Designing a minibinder for Lachnospiraceae poly(A) polymerase

The target is poly(A) polymerase from Lachnospiraceae, possibly a single domain of it: MKLKDNLKGNIEIMEFLEAVKRCRGDVLFQTTEGDSLNLKSQLSEYIFLASALTNDIIQRGEIIIENPADLDYIEKFVD

The starting design is a minibinder of 76 residues: DKEERVREIFRAMAEEAREALKEEYGSDVDIDDKEIIEYLVDEFIEDYRKYPFTIIPKSLWKSLFIVIIALLLLLL

This is the structural model for those sequences.
């Protein structure tokens, strides 16, 4: 099942990425441009951390959860 | 097919990062070796095979470039 929610504007990025690592399925970050990044990859973690450090707007994308059981980990970070 | 397109993107960004580092630091940084670029690209492709994506979002390309810069500096 896919769940499309936006990241909240005040989340702690490290806590969010740790929650993603606990997910059993894939967690995708999809932008308004239609592209998606798999947040479980090591490269994605680096990109998100760099984006947060440069004050880029990462919250403009949507979170897609492939496994509905993972919602418990992610729902506090999304709207 | 998609994997080769992704590899070309990573290689192009890594080459661009190498050129930026040479301009910023001049001859103090010697990263002309294509082996270093291919090593980074191979690591990115292995990660891509594990967790495929369609394309890295354009809004995140600057962040990816910064990651590549940091990784090149670690390999010196």
């Amino acid at each position: 099942m896919k769940l499309k929610d936006n990241l909240k504007g005040n989340i702690e990025i490290m806590e969010f990425l740790e929650a993603v690592k606990r997910c059993r399925g894939d967690v995708l970050f999809q932008t308004t441009e239609g592209d998606s990044l798999n947040l479980k990859s090591q490269l994605s973690e680096y990109i998100f951390l760099a984006s947060a450090l440069t004050n880029d707007i990462i919250q403009r994308g949507e979170i897609i959860i492939e496994n509905p059981a993972d919602l418990d980990y992610i729902e506090k970070f999304v709207d | 097919d998609k994997e080769e397109r992704v590899r070309e993107i990573f290689r192009a960004m890594a080459e661009e990062a190498r050129e930026a580092l040479k301009e910023e630091y001049g001859s103090d940084v010697d990263i002309d070796d294509k082996e270093i670029i291919e090593y980074l690209v191979d690591e990115f492709i292995e990660d891509y095979r594990k967790y495929p994506f369609t394309i890295i979002p354009k809004s995140l390309w600057k962040s990816l470039f910064i990651v590549i810069i940091a990784l090149l500096l670690l390999l010196l």

All structures and outcomes here come from comparing computer predictions, and none has been measured.

The starting design has no reliable placement on the target, so its loop residue Thr54 has no assignable contacts. What does T54V do?

Prediction: The candidate is expected to be a stronger binder and becomes the incumbent, the best design so far. Val54 forms a backbone-to-backbone hydrogen bond with Ser36 in a target strand. Valine favors extended conformations, which may help the loop line up there.

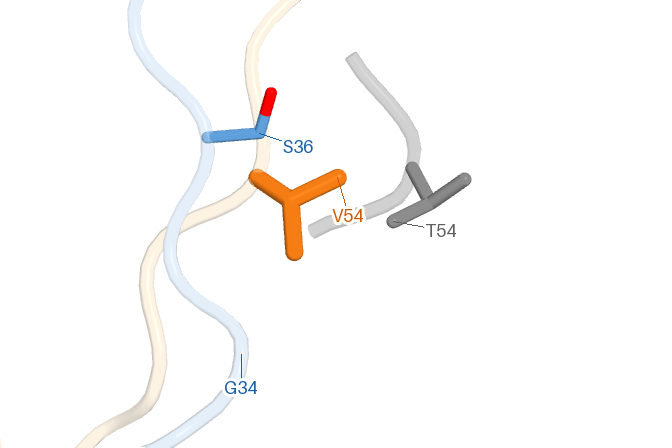
T54V is shown with the old binder laid onto the new pose, the old side chain gray, the new one orange, and target Gly34 and Ser36 blue. The close-ups each come from a single predicted structure, whose polar contacts are dashed; the text counts only contacts that most of the models share.

Binder Phe53, in the loop, rests on target Leu37 and Leu43, while binder Leu64, in helix 3, meets target Ile47. How do F53D and L64I fare together?

Prediction: They come out far behind, and the incumbent stays. The binder no longer settles into a dependable position. Putting a charge against two leucines is a plausible cause, although the mutation at 64 may contribute.

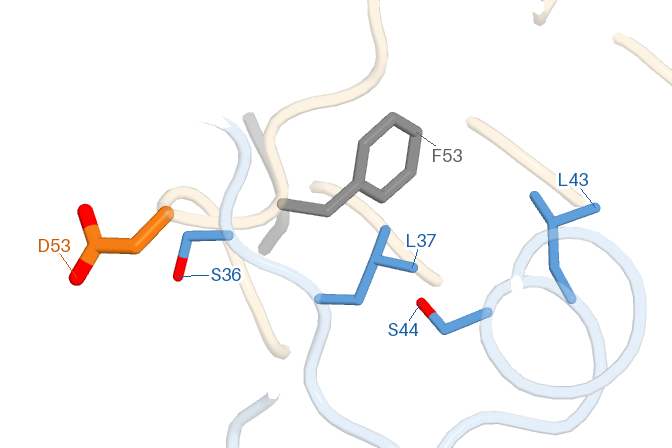
F53D is shown with target Ser36, Leu37, Leu43 and Ser44, the candidate laid onto the earlier design's pose.

Ile55 in the binder's loop lies against target Leu37. What happens with I55R?

Prediction: This mutation is predicted to weaken binding greatly and is dropped. The model cannot place the candidate with confidence. Charged arginine is probably a poor substitute for a compact hydrophobic side chain beside that leucine.

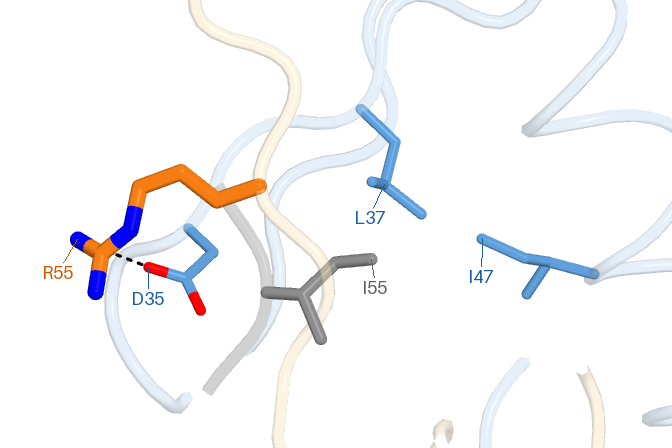
I55R is shown with target Asp35, Leu37 and Ile47.

What if binder Phe53, which touches target Leu37 and Leu43, undergoes F53P?

Prediction: The candidate is expected to be a weaker binder and is set aside. Pro53 contacts target Leu28 and Asn38 instead. Some contacts appear elsewhere, but the loop loses backbone hydrogen bonds to target Ser36 and Asp35, suggesting that proline's rigid ring pulls it out of line with the strand.

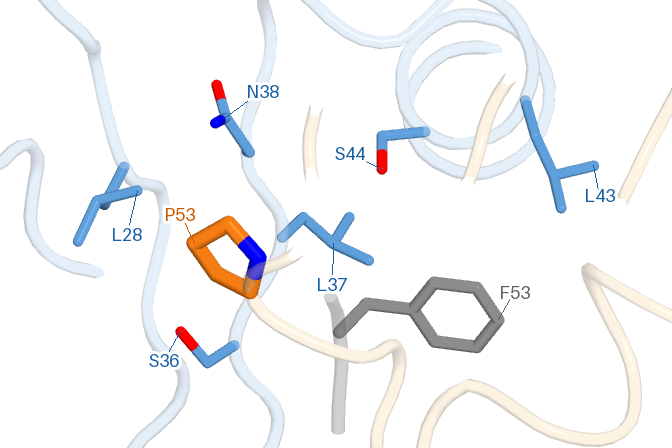
F53P is shown with target Leu28, Ser36, Leu37, Asn38, Leu43 and Ser44.

Neither Tyr25 in the binder's first helix nor Pro57 in its loop touches the target consistently. What comes of Y25F with P57S?

Prediction: The pair is predicted to strengthen binding greatly, and both are kept. Ser57 sits against target Glu33 and hydrogen-bonds to target Asp35 through backbone and side chain, while binder Ser59 gives up those partners. Binder Ser63 gains hydrogen bonds to target Ser51, and Phe25 stays out of contact. Serine offers a backbone NH and a hydroxyl that proline lacks, a likely explanation, though neither mutation is tested alone.

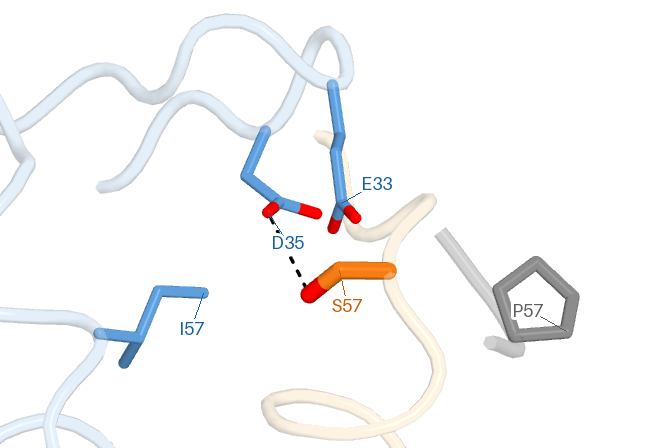
P57S is shown with target Glu33, Asp35 and Ile57, the old binder laid onto the new pose.

Binder Phe53 contacts target Leu37 and Leu43. Binder Ile56 touches target Glu33 and Gly34, with a backbone hydrogen bond to Asp35. Binder Ser63 meets target Ala50 and Ser51, hydrogen-bonding to the latter. What do F53L, I56R and S63A do?

Prediction: This candidate comes out ahead and takes over as incumbent. Leu53 retains only target Leu43, Arg56 keeps target Gly34 and the bond to Asp35, and Ala63 fits against target Ala50 and Ser51 without hydrogen bonds. These reduced contacts do not explain the gain, and no single mutation can be credited.

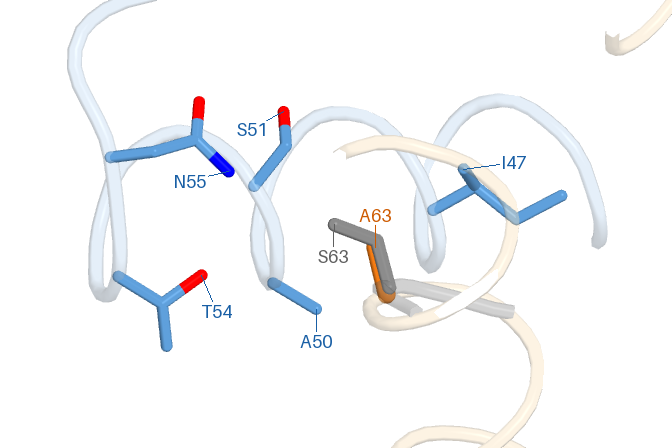
S63A is shown with target Ile47, Ala50, Ser51, Thr54 and Asn55.

Binder Tyr51 lies across target Asn38, Lys40 and Ser41, binder Ser57 engages target Glu33 and Asp35, and binder Ala63 meets target Ala50 and Ser51. How does the combination Y51S, S57G and A63L compare?

Prediction: It is much less likely to bind, by the model, and is discarded. The serine at 51 reaches only target Asn38, with a hydrogen bond, and Gly57 keeps just its backbone bond to target Asp35. Leu63 adds target Ile47. Lost loop contacts may outweigh that addition, or leucine may crowd the helices.

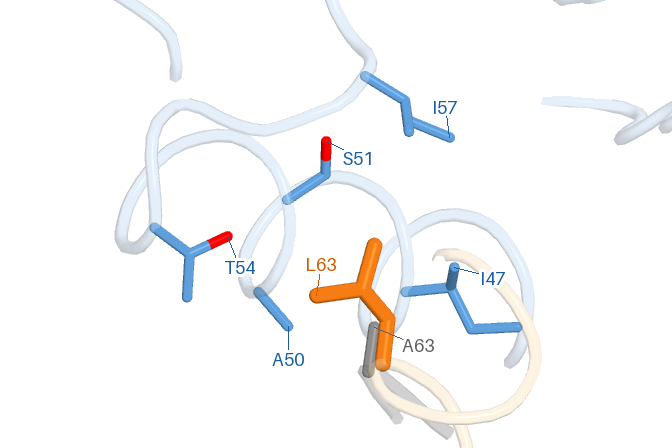
A63L is shown with target Ile47, Ala50, Ser51, Thr54 and Ile57.

Asp47, in binder helix 2, hydrogen-bonds to target Ser41 and touches both it and Leu43. Binder Lys62, in helix 3, has no regular target partner. What is the effect of D47H with K62G?

Prediction: The pair is expected to hurt, so the incumbent stands. His47 keeps target Leu43 but loses Ser41. Binder Ile66 gains contact with target Ala50 and Thr54, apparently too little to compensate for the missing bond or for glycine's tendency to loosen a helix.

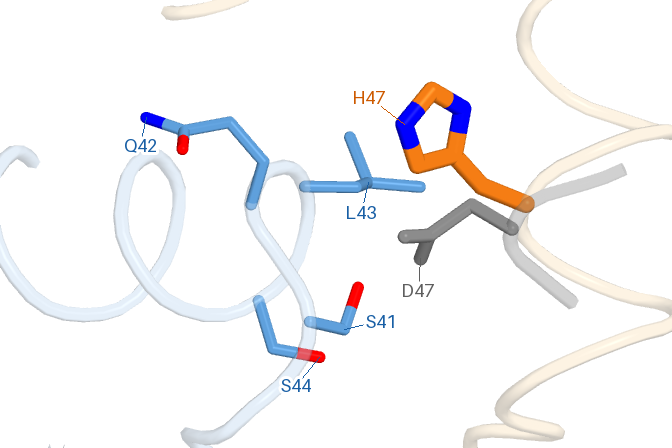
D47H is shown with target Ser41, Gln42, Leu43 and Ser44.

Binder Asp47 engages target Ser41 and Leu43, binder Leu64 rests on target Ile47, and binder Ile66 only grazes target Thr54. What follows from D47H, L64M and I66S?

Prediction: The candidate is expected to be a much weaker binder and is not kept. Met64 still meets target Ile47, but His47 lacks the bond to target Ser41, Ser66 has no lasting contact, and binder Leu53 leaves target Leu43. Both polar and hydrophobic losses may matter.

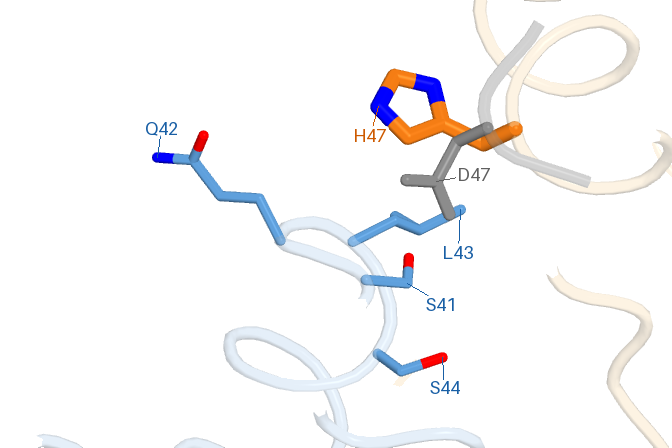
D47H appears beside target Ser41, Gln42, Leu43 and Ser44.

Trp61 in helix 3 and Leu76 at the binder's end make no sustained contact with the target. What do W61R and L76N bring?

Prediction: The candidate is more likely to bind, by the model, and both mutations carry forward. Neither new residue engages the target, so contacts do not explain the result. Polar side chains may simply suit these positions better.

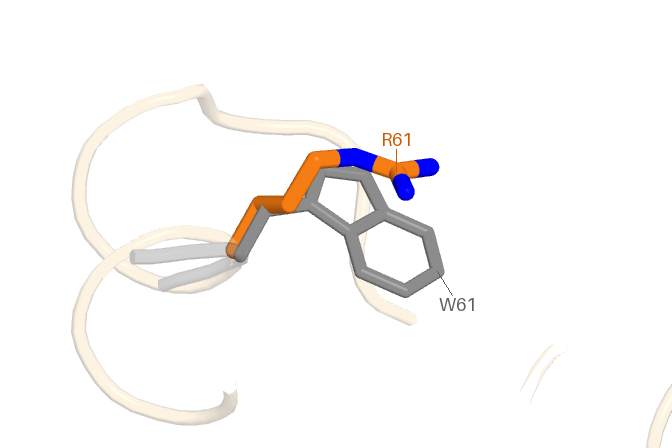
W61R is shown with no target residue near enough to draw.

In binder helix 2, Leu40 has no steady target partner, while Asp47 bonds to target Ser41 and touches Leu43. How do L40V and D47H fare?

Prediction: They come out far behind, leaving the incumbent in place. Val40 makes no contact and His47 keeps only target Leu43. Binder Lys62 gains a salt bridge to target Asp56, while binder Leu60 loses target Ile57. The bridge seemingly cannot offset the losses.

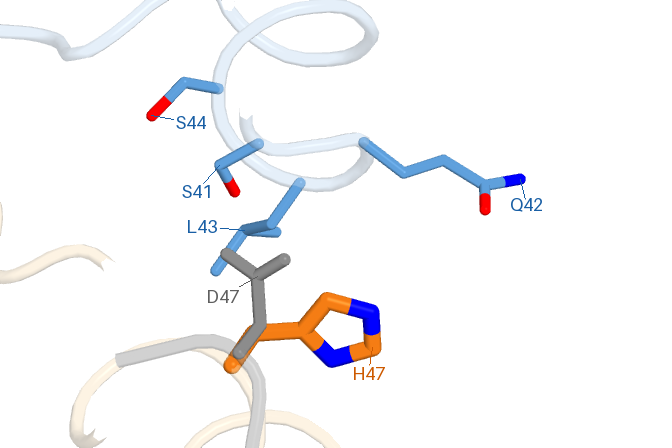
Target Ser41, Gln42, Leu43 and Ser44 are drawn around D47H.

Binder Phe44 and Asp47 both touch target Leu43, and the aspartate also bonds to target Ser41. What about F44M with D47H?

Prediction: These mutations are predicted to weaken binding and are dropped. Both new side chains still reach target Leu43, which leaves the missing hydrogen bond as the most visible suspect.

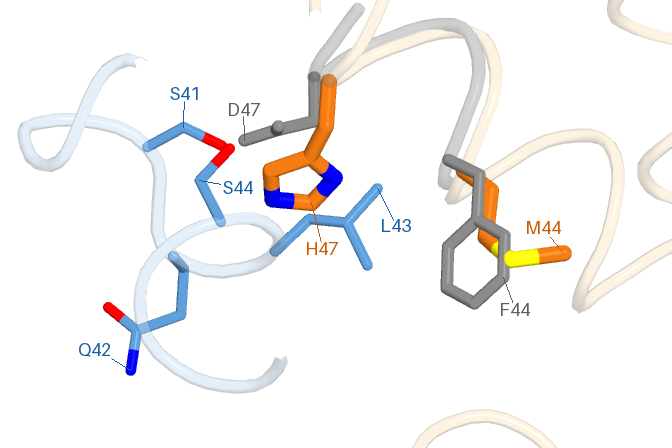
D47H and F44M are shown with target Ser41, Gln42, Leu43 and Ser44.

What does D47H do alone, replacing the binder aspartate that bonds to target Ser41 and leans on Leu43?

Prediction: It is expected to hurt greatly, and Asp47 stays. His47 preserves the contact with target Leu43 but not the hydrogen bond, while binder Ala63 picks up target Ile47. Here the cost belongs to this mutation. A short carboxylate probably accepts the serine's hydrogen bond in a geometry that the bulkier ring cannot match.

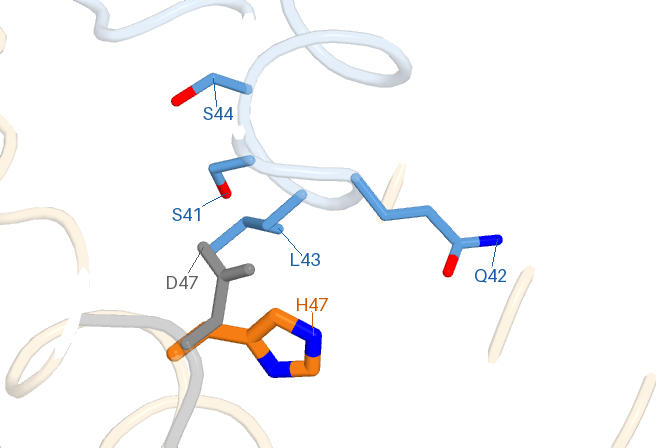
A close-up shows D47H with target Ser41, Gln42, Leu43 and Ser44.

Ala20, in binder helix 1, has no persistent contact with the target. What does A20I change?

Prediction: The candidate comes out about level with the incumbent, which is retained. Ile20 also makes no steady contact, so its extra bulk appears to matter little to the interface.

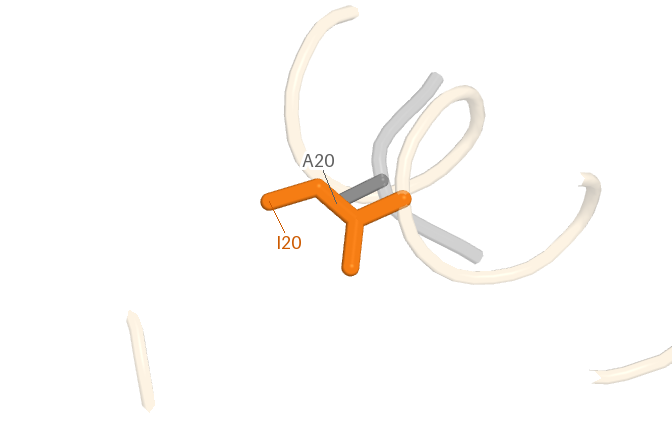
A20I is shown with no target residue within drawing range.

Binder Asp47 engages target Ser41 and Leu43, while its helix neighbors Glu46 and Tyr48 have no regular target contacts. What results from E46K, D47H and Y48F?

Prediction: The candidate is far less likely to bind, by the model, and is set aside. None of the new residues holds a target contact. Binder Leu53 loses target Leu43, and binder Ser59 and Leu60 lose target Ile57, suggesting a disturbance that spreads beyond helix 2.

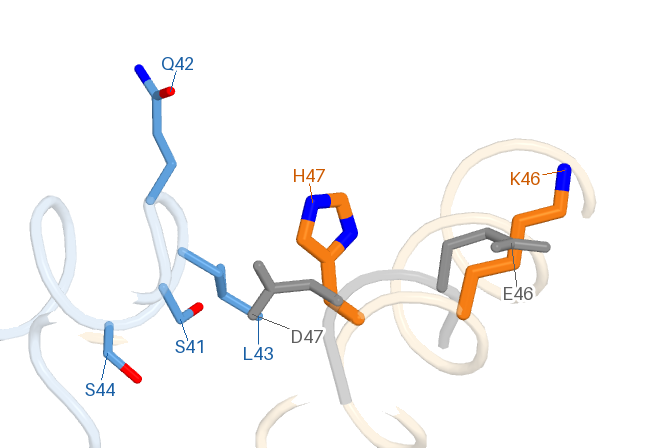
D47H and E46K are shown with target Ser41, Gln42, Leu43 and Ser44.

Binder Asp32, in a loop, and Ile36, in helix 2, lack steady target contacts, whereas binder Asp47 meets target Ser41 and Leu43. How do D32P, I36V and D47H turn out?

Prediction: The candidate is expected to be a weaker binder, and the incumbent holds. Pro32 and Val36 gain no partners, His47 lacks the bond to target Ser41, and binder Leu53 slips off target Leu43. The histidine could account for the decline by itself.

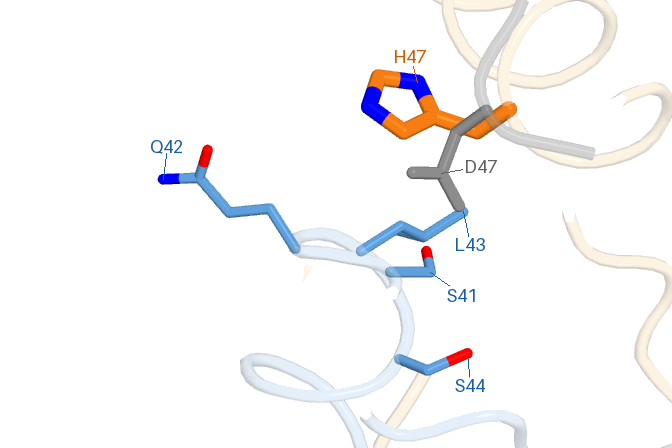
D47H is drawn alongside target Ser41, Gln42, Leu43 and Ser44.

Val67, in binder helix 3, nestles against target Tyr46 and Ile47. What is the effect of V67R?

Prediction: It is predicted to weaken binding sharply and is discarded. Arg67 keeps target Tyr46 but loses Ile47. Other contacts shift, with binder Leu60 and Ala63 reaching target Ile47 and the alanine leaving target Ala50. A long, charged side chain probably fits this hydrophobic patch poorly.

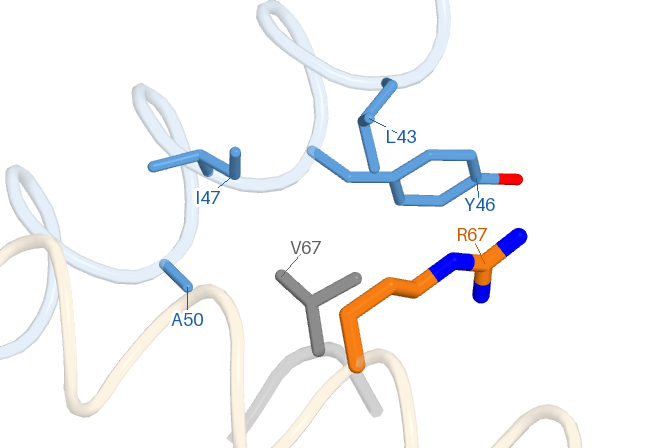
V67R is shown with target Leu43, Tyr46, Ile47 and Ala50.

In binder helix 2, Asp47 contacts target Ser41 and Leu43, while Lys50 has no consistent target partner. What happens with D47H and K50E?

Prediction: The pair comes out far behind and is not adopted. Glu50 finds no partner, His47 misses the bond to target Ser41, and binder Leu53 loses target Leu43. The outcome resembles that of D47H alone, so the role of the charge reversal is unclear.

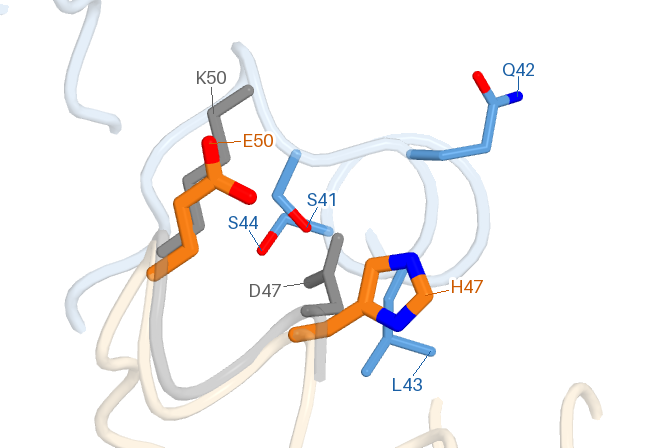
D47H is pictured with target Ser41, Gln42, Leu43 and Ser44.

The best design overall carries Y25F, F53L, T54V, I56R, P57S, W61R, S63A and L76N. It has a confidently predicted interface and is expected to be a much stronger binder than the start.

Its sequence is: DKEERVREIFRAMAEEAREALKEEFGSDVDIDDKEIIEYLVDEFIEDYRKYPLVIRSKSLRKALFIVIIALLLLLN

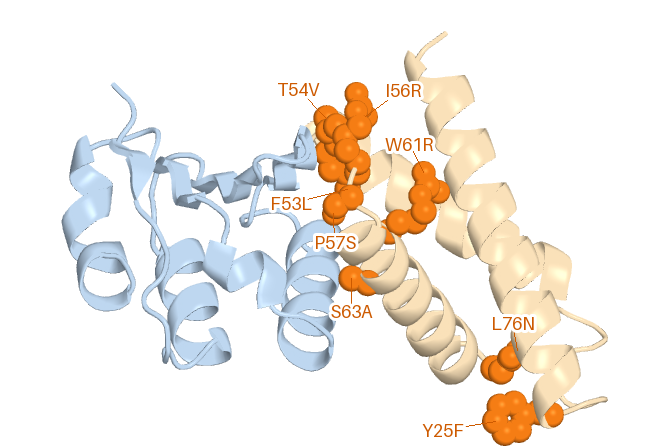
The whole final complex is shown with the target pale blue, the binder pale orange, and side chains that differ from the start as orange spheres.

The predictions favor a binder loop that runs along the target's strand. Val54 pairs its backbone with target Ser36, while Arg56 and Ser57 hydrogen-bond to target Asp35, so position 57 seems to suit a small polar residue with a free backbone NH. The same loop appears to want a broad side chain such as tyrosine at 51, across target Asn38, Lys40 and Ser41, and hydrophobic ones at 53 and 55, near target Leu43 and Leu37.

On binder helix 2, they favor aspartate at 47 for its bond to target Ser41, with Phe44 beside target Leu43. Helix 3 offers a mostly nonpolar face: Leu60 against target Asp35, Leu37 and Ile57, small Ala63 against target Ala50 and Ser51, Ile66 against target Thr54, and Leu64 and Val67 over the patch formed by target Tyr46 and Ile47. Polar residues are accepted off the interface at binder positions 61 and 76. The predictions argue against proline at 53, arginine at 55 or 67, histidine at 47 and, less certainly, aspartate at 53.